Mutating a minibinder against a Burkholderiales mobilization protein

The target is a mobilization protein from Burkholderiales, possibly just one domain of it: MNSDDIKSKIEKIEAEKKQLAKRQQQLQSIMSKKKKDEDTRRKIILGAILIEDMKKKENLRKYVVGLLGTLRERDKELFSELLTESEKITSGQ

The starting minibinder is: MDDDDDDDDDEDLERAARRNARFVASVLRGYRRGNVPPEVAEDLQESVRRFLARFLGNDSDEAVEAFLEEA

Predicted starting complex, target first:
């Protein structure tokens, strides 16, 4: 077996490794997206539960109001909207 | 004609969903960092327990703590 034959076999193996790595990356990307979507869905449901609980639990509500002082401006607007939605009346007191 | 109503409702729901997810992420981040008074920690654990019971059917103390620490 001469040097050119060995080199050709090595190149074939490298090409197959690249193809397998590409397929692996594609599958990993699909799995990562599915997990991300599921995590987002879970947080949406928990968010609705927490918004309702703030109407009943003054200590939880006070904690969330305190978070406004530590947030970036973008997040402050978000929290202000949620607090207004839950505040309509001092319910739970 | 019917298409217009469905599109508007879906967009509003998606916006609310994204806001809920960001809200939860910020609240849980404070818990994980230990910046939460004990009475608030109990309230958060109760809320998570109800969520896990309804969504996953496993509301053990271990499951609640694992969820709070993972986020």
């Amino acid at each position: 077996m001469n040097s050119d034959d060995i080199k050709s076999k090595i190149e074939k193996i490298e090409a197959e490794k690249k193809q397998l790595a590409k397929r692996q990356q594609q599958l990993q990307s699909i799995m990562s997206k599915k997990k991300k979507d599921e995590d987002t869905r879970r947080k949406i449901i928990l968010g609705a539960i927490l918004i309702e609980d703030m109407k009943k639990k003054e200590n939880l509500r006070k904690y969330v109001v305190g978070l406004l002082g530590t947030l970036r401006e973008r997040d402050k607007e978000l929290f202000s909207e949620l607090l207004t939605e839950s505040e309509k009346i001092t319910s739970g007191q | 004609m019917d298409d217009d109503d469905d599109d508007d409702d879906d967009e509003d729901l998606e916006r609310a969903a994204r806001r809920n997810a960001r809200f939860v992420a910020s609240v849980l981040r404070g818990y994980r960092r230990g910046n939460v008074p004990p009475e608030v920690a109990e309230d958060l654990q109760e809320s998570v327990r109800r969520f896990l019971a309804r969504f996953l059917g496993n509301d053990s103390d271990e499951a609640v703590e694992a969820f709070l620490e993972e986020a």

Every structure and change in binding here comes from computation, not measurement.

Does predicted binding get worse or better with R22K, F23Y and S47F? On the target, the binder's R22 sits near the like-charged R74, F23 nestles among L50, M54, V64 and F79, and S47 hydrogen-bonds to D53. Much worse, with no reliable pose. Adding a hydroxyl to a greasy pocket and removing one beside D53 could both hurt.

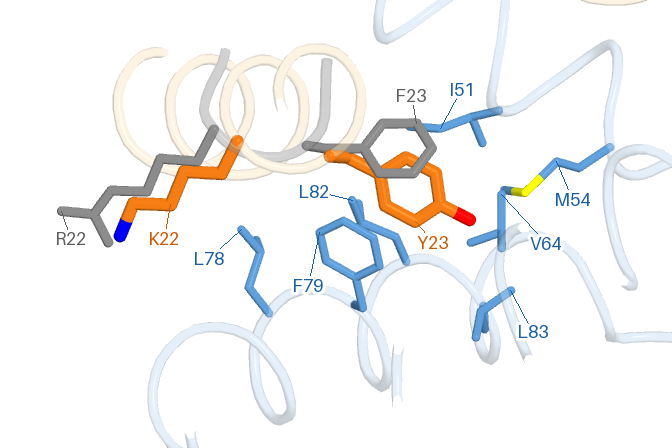
F23Y and R22K, overlaid on the parent's pose near the target's M54, V64 and F79, with old side chains gray, new ones orange and target residues blue. In every panel, a dashed line is a polar contact in that particular model; the text goes by what most predictions agree on, which may be fewer bonds.

What's the predicted effect of A21F, R22W and V40F? A21 grazes the target's T40, K43 and I44, R22 neighbors its R74, and V40 rests on its N59 and Y63. Strongly negative. The model cannot place this binder confidently, perhaps because the new rings crowd the interface.

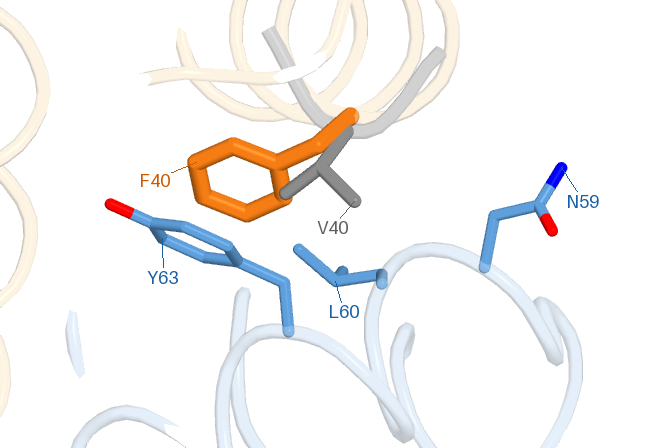
V40F beside the target's N59, L60 and Y63.

Is binding gained or reduced with A21Y and R50H? A21 only brushes the target, while R50 forms a salt bridge with the target's D53. Reduced, in the prediction, and the pose is uncertain. Position 21 may have little room for a ring.

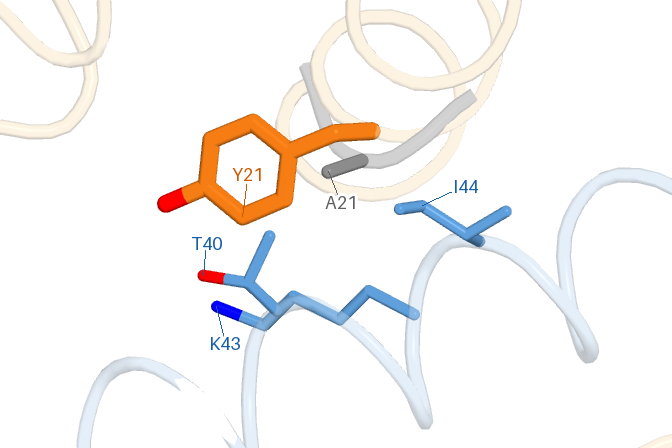
A21Y beside the target's T40, K43 and I44.

Do A21V, V27A and F51Y damage the interface? Both A21 and V27 touch lightly, the latter near the target's Y63 and V64, while F51 covers its R42, I45, L46 and I49. Yes, binding likely suffers. No dependable pose emerges, though even valine may be too large at 21.

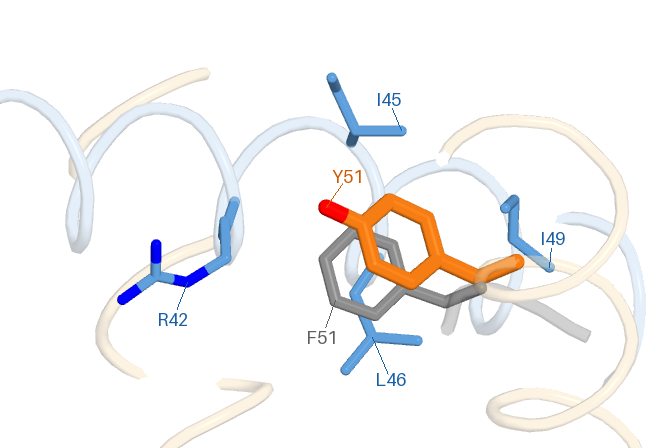
F51Y against the target's R42, I45, L46 and I49.

How does the binder compare with the parent sequence after R19I, A21P and E39R? R19 lies on the target's L78 and pairs with its E81, A21 skims its I44, and E39 meets its N59. It is predicted to bind worse, without a settled pose. Proline lacks the backbone hydrogen a helix needs, making it a plausible culprit.

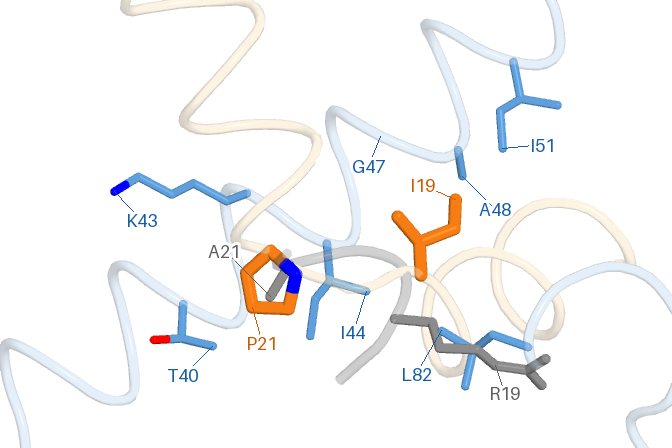
R19I and A21P near the target's K43, I44 and L82.

Is binding stronger or weaker with V24I and R54M? V24 sits against the target's K43 and L46, and R54 hardly reaches its I49. Weaker, the model suggests. With no trustworthy pose the cause is unclear, but position 24 may be a tight fit.

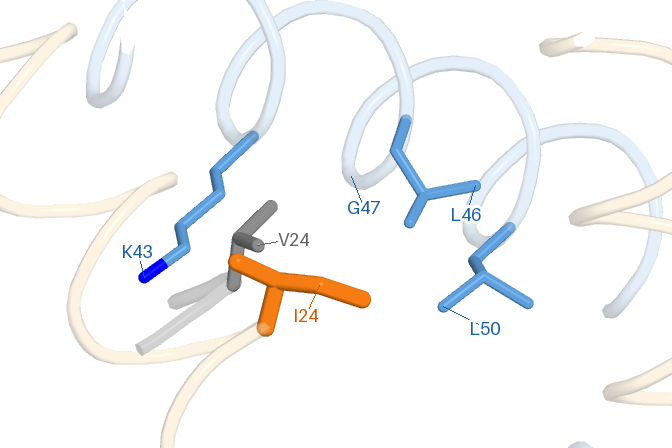
V24I beside the target's K43 and L46.

Do D3A, D10G and S26L make binding worse or better? Neither aspartate has a lasting target contact, and S26 touches the target's F79. Better, most likely, and this becomes the parent sequence. L26 spans the target's L71 and F79, while the binder's R19 reaches F79 and its R22 pairs with D75. Leucine probably suits this nonpolar patch better than serine, though the other mutations may contribute.

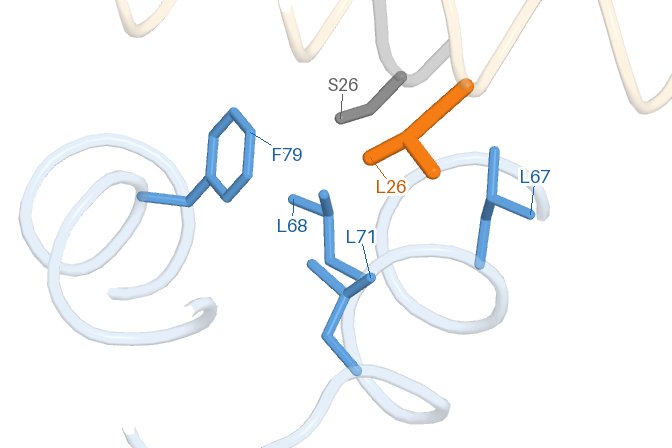
S26L among the target's L67, L68, L71 and F79.

What do F23Y, Y31F and F67M do to predicted binding? F23 fills the target's pocket around L50, I51, V64 and F79, Y31 grazes its Y63, and F67 leans on its L46. The effect is sharply negative, leaving no credible pose. Both variants with Y23 fare badly, suggesting that the pocket resists a hydroxyl.

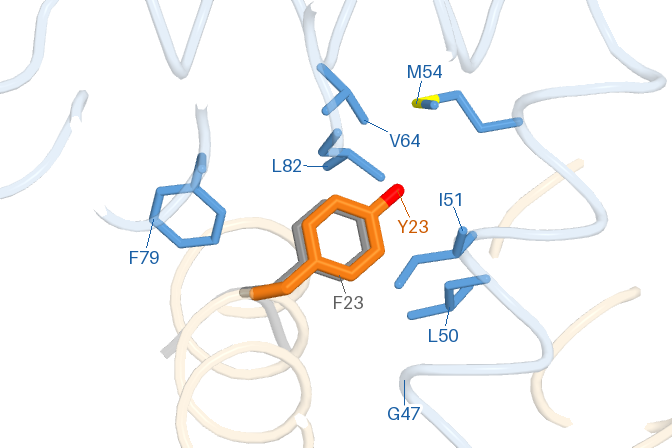
F23Y among the target's L50, I51, V64 and F79.

Do we gain or lose binding with N20F, L26I and S47F? N20 hydrogen-bonds to the backbone of the target's I44, L26 contacts its L71 and F79, and S47 bonds to its D53. We lose a great deal in the prediction, and the pose is unresolved. Phenylalanine can make neither hydrogen bond and may be too bulky.

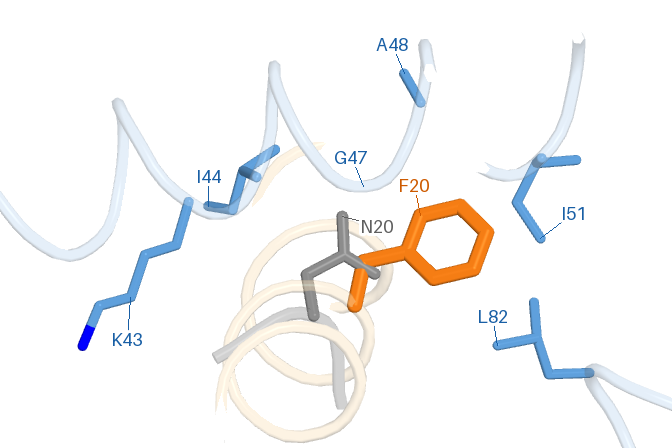
N20F near the target's I44, G47 and I51.

Do R22K, F23V and F51T harm the interface? R22 pairs with the target's D75, F23 occupies the pocket by its V64, and F51 covers its R42, I45, L46 and I49. No, binding likely holds, and the parent stays. K22 and V23 touch the target's F79, and T51 keeps L46 and I49. New contacts elsewhere, including the binder's L44 on the target's L50, may make up for the missing rings.

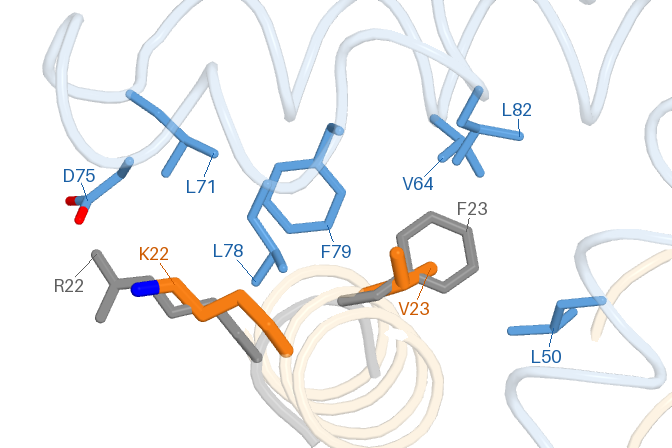
F23V and R22K near the target's V64, D75 and F79.

How does a variant with N20G, F51W and E69A compare with the parent sequence? N20 bonds to the backbone of the target's I44, F51 lies across its R42, I45, L46 and I49, and E69 has no stable contact. Its modelled binding is worse. W51 keeps the same partners, but G20 merely brushes the target's K43. Glycine probably costs both packing and helix stability.

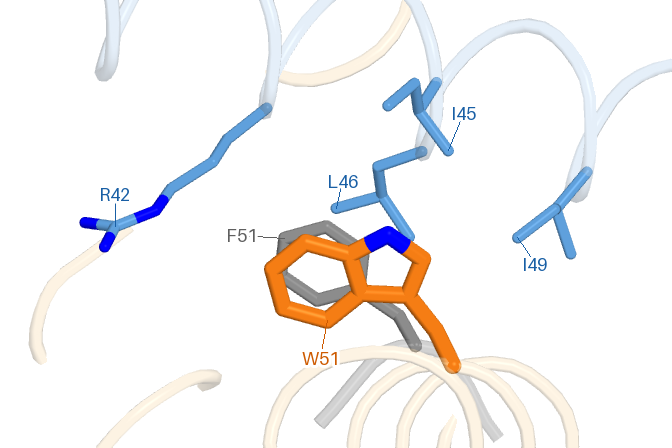
F51W against the target's R42, I45, L46 and I49.

Stronger or weaker with R22F, L26T and R50E? R22 and R50 form salt bridges with the target's D75 and D53, respectively, and L26 rests on its L71 and F79. About equal in the prediction, so the parent is unchanged. F22 spreads over the target's L71, D75 and F79, perhaps offsetting a T26 that scarcely touches and an E50 that faces a like charge.

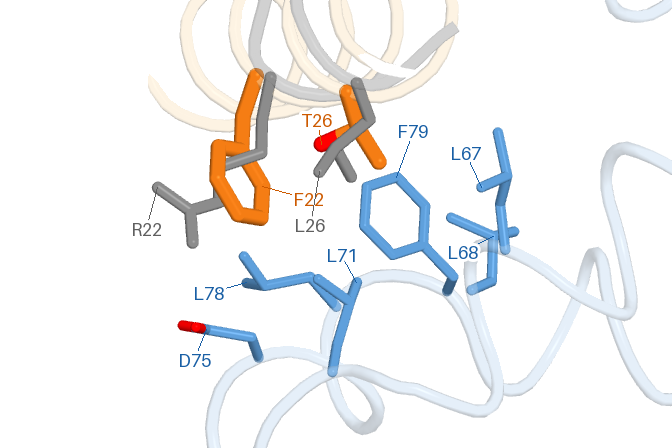
R22F and L26T near the target's L71, D75 and F79.

Does binding worsen or improve with R19I, N20M and F67M? R19 contacts the target's L78 and F79, N20 bonds to its I44 backbone, and F67 meets its L46. Most likely neither, and we keep the parent. M20 lies along the target's I44, G47, I51 and L82, I19 touches L78 and L82, and M67 makes only faint contact. Flexible methionine may repay the lost hydrogen bond with packing.

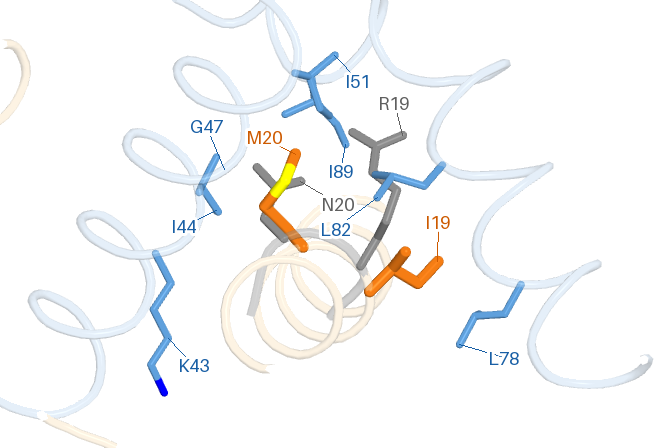
N20M and R19I near the target's I44, I51, L78 and L82.

What's the expected effect of R22M and V27L? R22 touches the target's L78 and pairs with its D75, while V27 falls just short of packing on its Y63, V64 and L67. Positive, and both mutations carry forward. L27 now sits against all three, and M22 covers the target's L71, D75 and F79. Fuller nonpolar contact seems to outweigh the salt bridge.

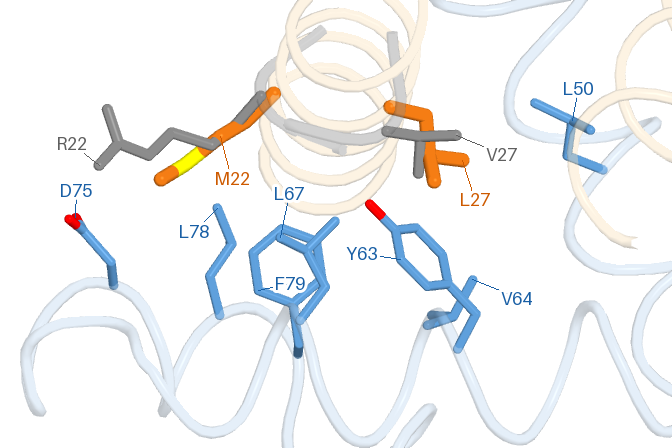
R22M and V27L near the target's Y63, V64, L67, D75 and F79.

Is binding gained or reduced with R19A, F23L and A25D? R19 rests on the target's L78 and F79, F23 fills the pocket by its V64, and A25 has no consistent partner. Gained, according to the model, giving a new parent sequence. A19 keeps the target's F79, L23 keeps V64 and F79, and D25 forms a salt bridge with K43. That charge pair may explain the gain, since the smaller side chains touch less and the binder's R15 loses its bridge to the target's E81.

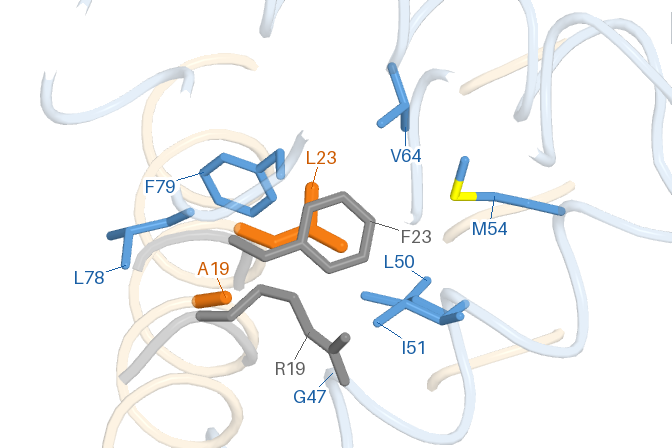
F23L and R19A near the target's V64, L78 and F79.

Do L23F, V24F and V40Y damage the interface? L23 touches the target's V64 and F79, V24 its K43 and L46, and V40 its N59, L60 and Y63. Yes, binding likely suffers badly, and no convincing pose remains. Earlier parents accommodate F23, so crowding at 24 or 40 is the likelier cause.

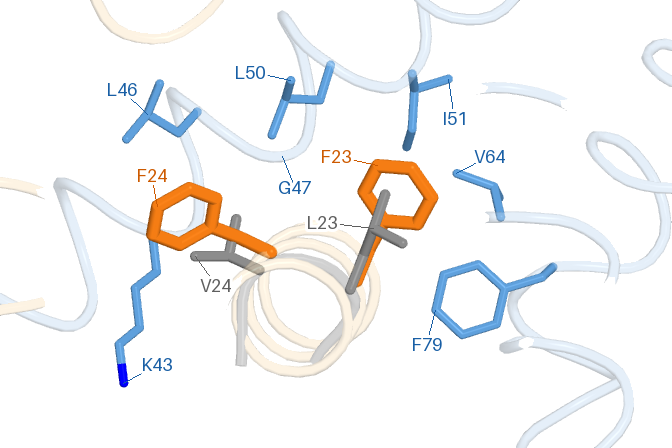
L23F and V24F near the target's K43, L46, V64 and F79.

How do R15Y, A17V and L26I leave the binder relative to its parent? The original residues contact the target's L78, I44 and L71, respectively. It is predicted to bind far worse. All three contacts survive, and Y15 adds hydrogen bonds to the target's backbone, but the binder's V40 and D43 lose contacts with the target's L60. The local contacts don't explain so large a drop, though valine and isoleucine are weaker helix formers than the residues they replace.

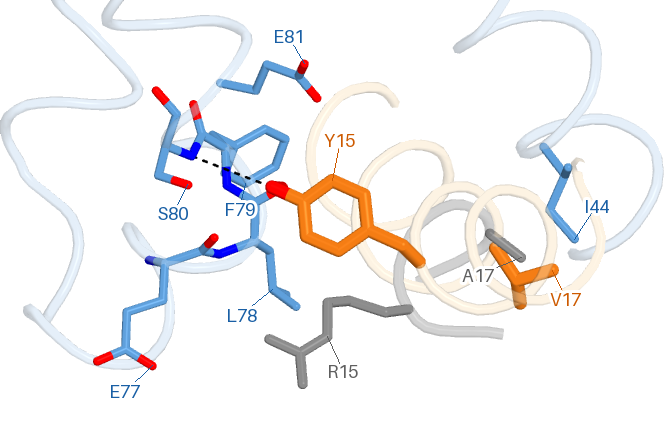
R15Y and A17V near the target's I44, E77 and L78.

Would you call binding stronger or weaker with A19D, N20S and M22Q? A19 touches the target's F79, N20 bonds to its I44 backbone, and M22 covers its D75, L78 and F79. Much weaker, as modelled. D19 and Q22 find no lasting partners, S20 keeps only the target's G47, and neighboring residues lose contacts too. Polar groups probably suit the L78 and F79 patch poorly.

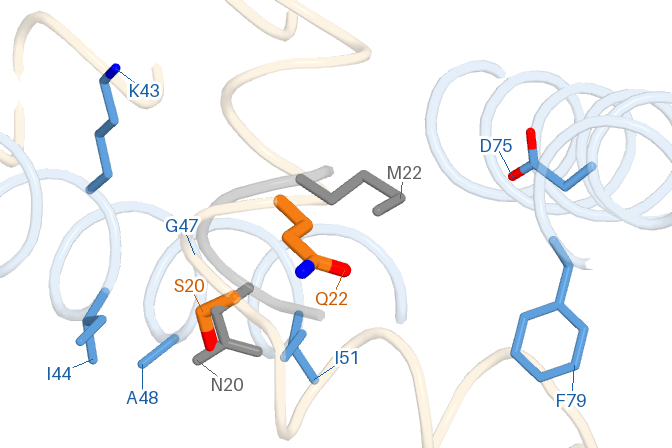
N20S and M22Q near the target's I44, G47, D75 and F79.

The best design carries D3A, D10G, R19A, R22M, F23L, A25D, S26L and V27L, and is predicted to bind far better than the start, with a confident interface: MDADDDDDDGEDLERAARANAMLVDLLLRGYRRGNVPPEVAEDLQESVRRFLARFLGNDSDEAVEAFLEEA

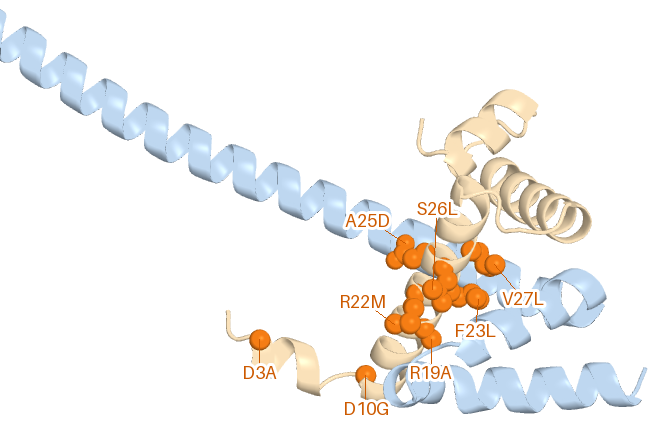
The final complex, with the target pale blue, the binder pale orange and the mutated side chains as orange spheres.

So what does this target want? The predictions favor medium-sized nonpolar side chains on the binder's second helix: methionine at 22 and leucine at 23, 26 and 27, covering the target's Y63, V64, L67, L71, L78 and F79. Alanine suffices at 19. N20 bonds to the target's I44 backbone, with methionine a tolerated alternative, and D25 complements its K43. On the third helix, the favored design keeps V40 against the target's L60 and Y63, S47 and R50 by its D53, and F51 over its L46 and I49, although some changes at 50 and 51 are tolerated.

The predictions argue against replacing A21, enlarging V24 or V40, and using Y23, I26 or F47. Since every trial combines mutations, these are recurring patterns, and no single mutation's effect is isolated.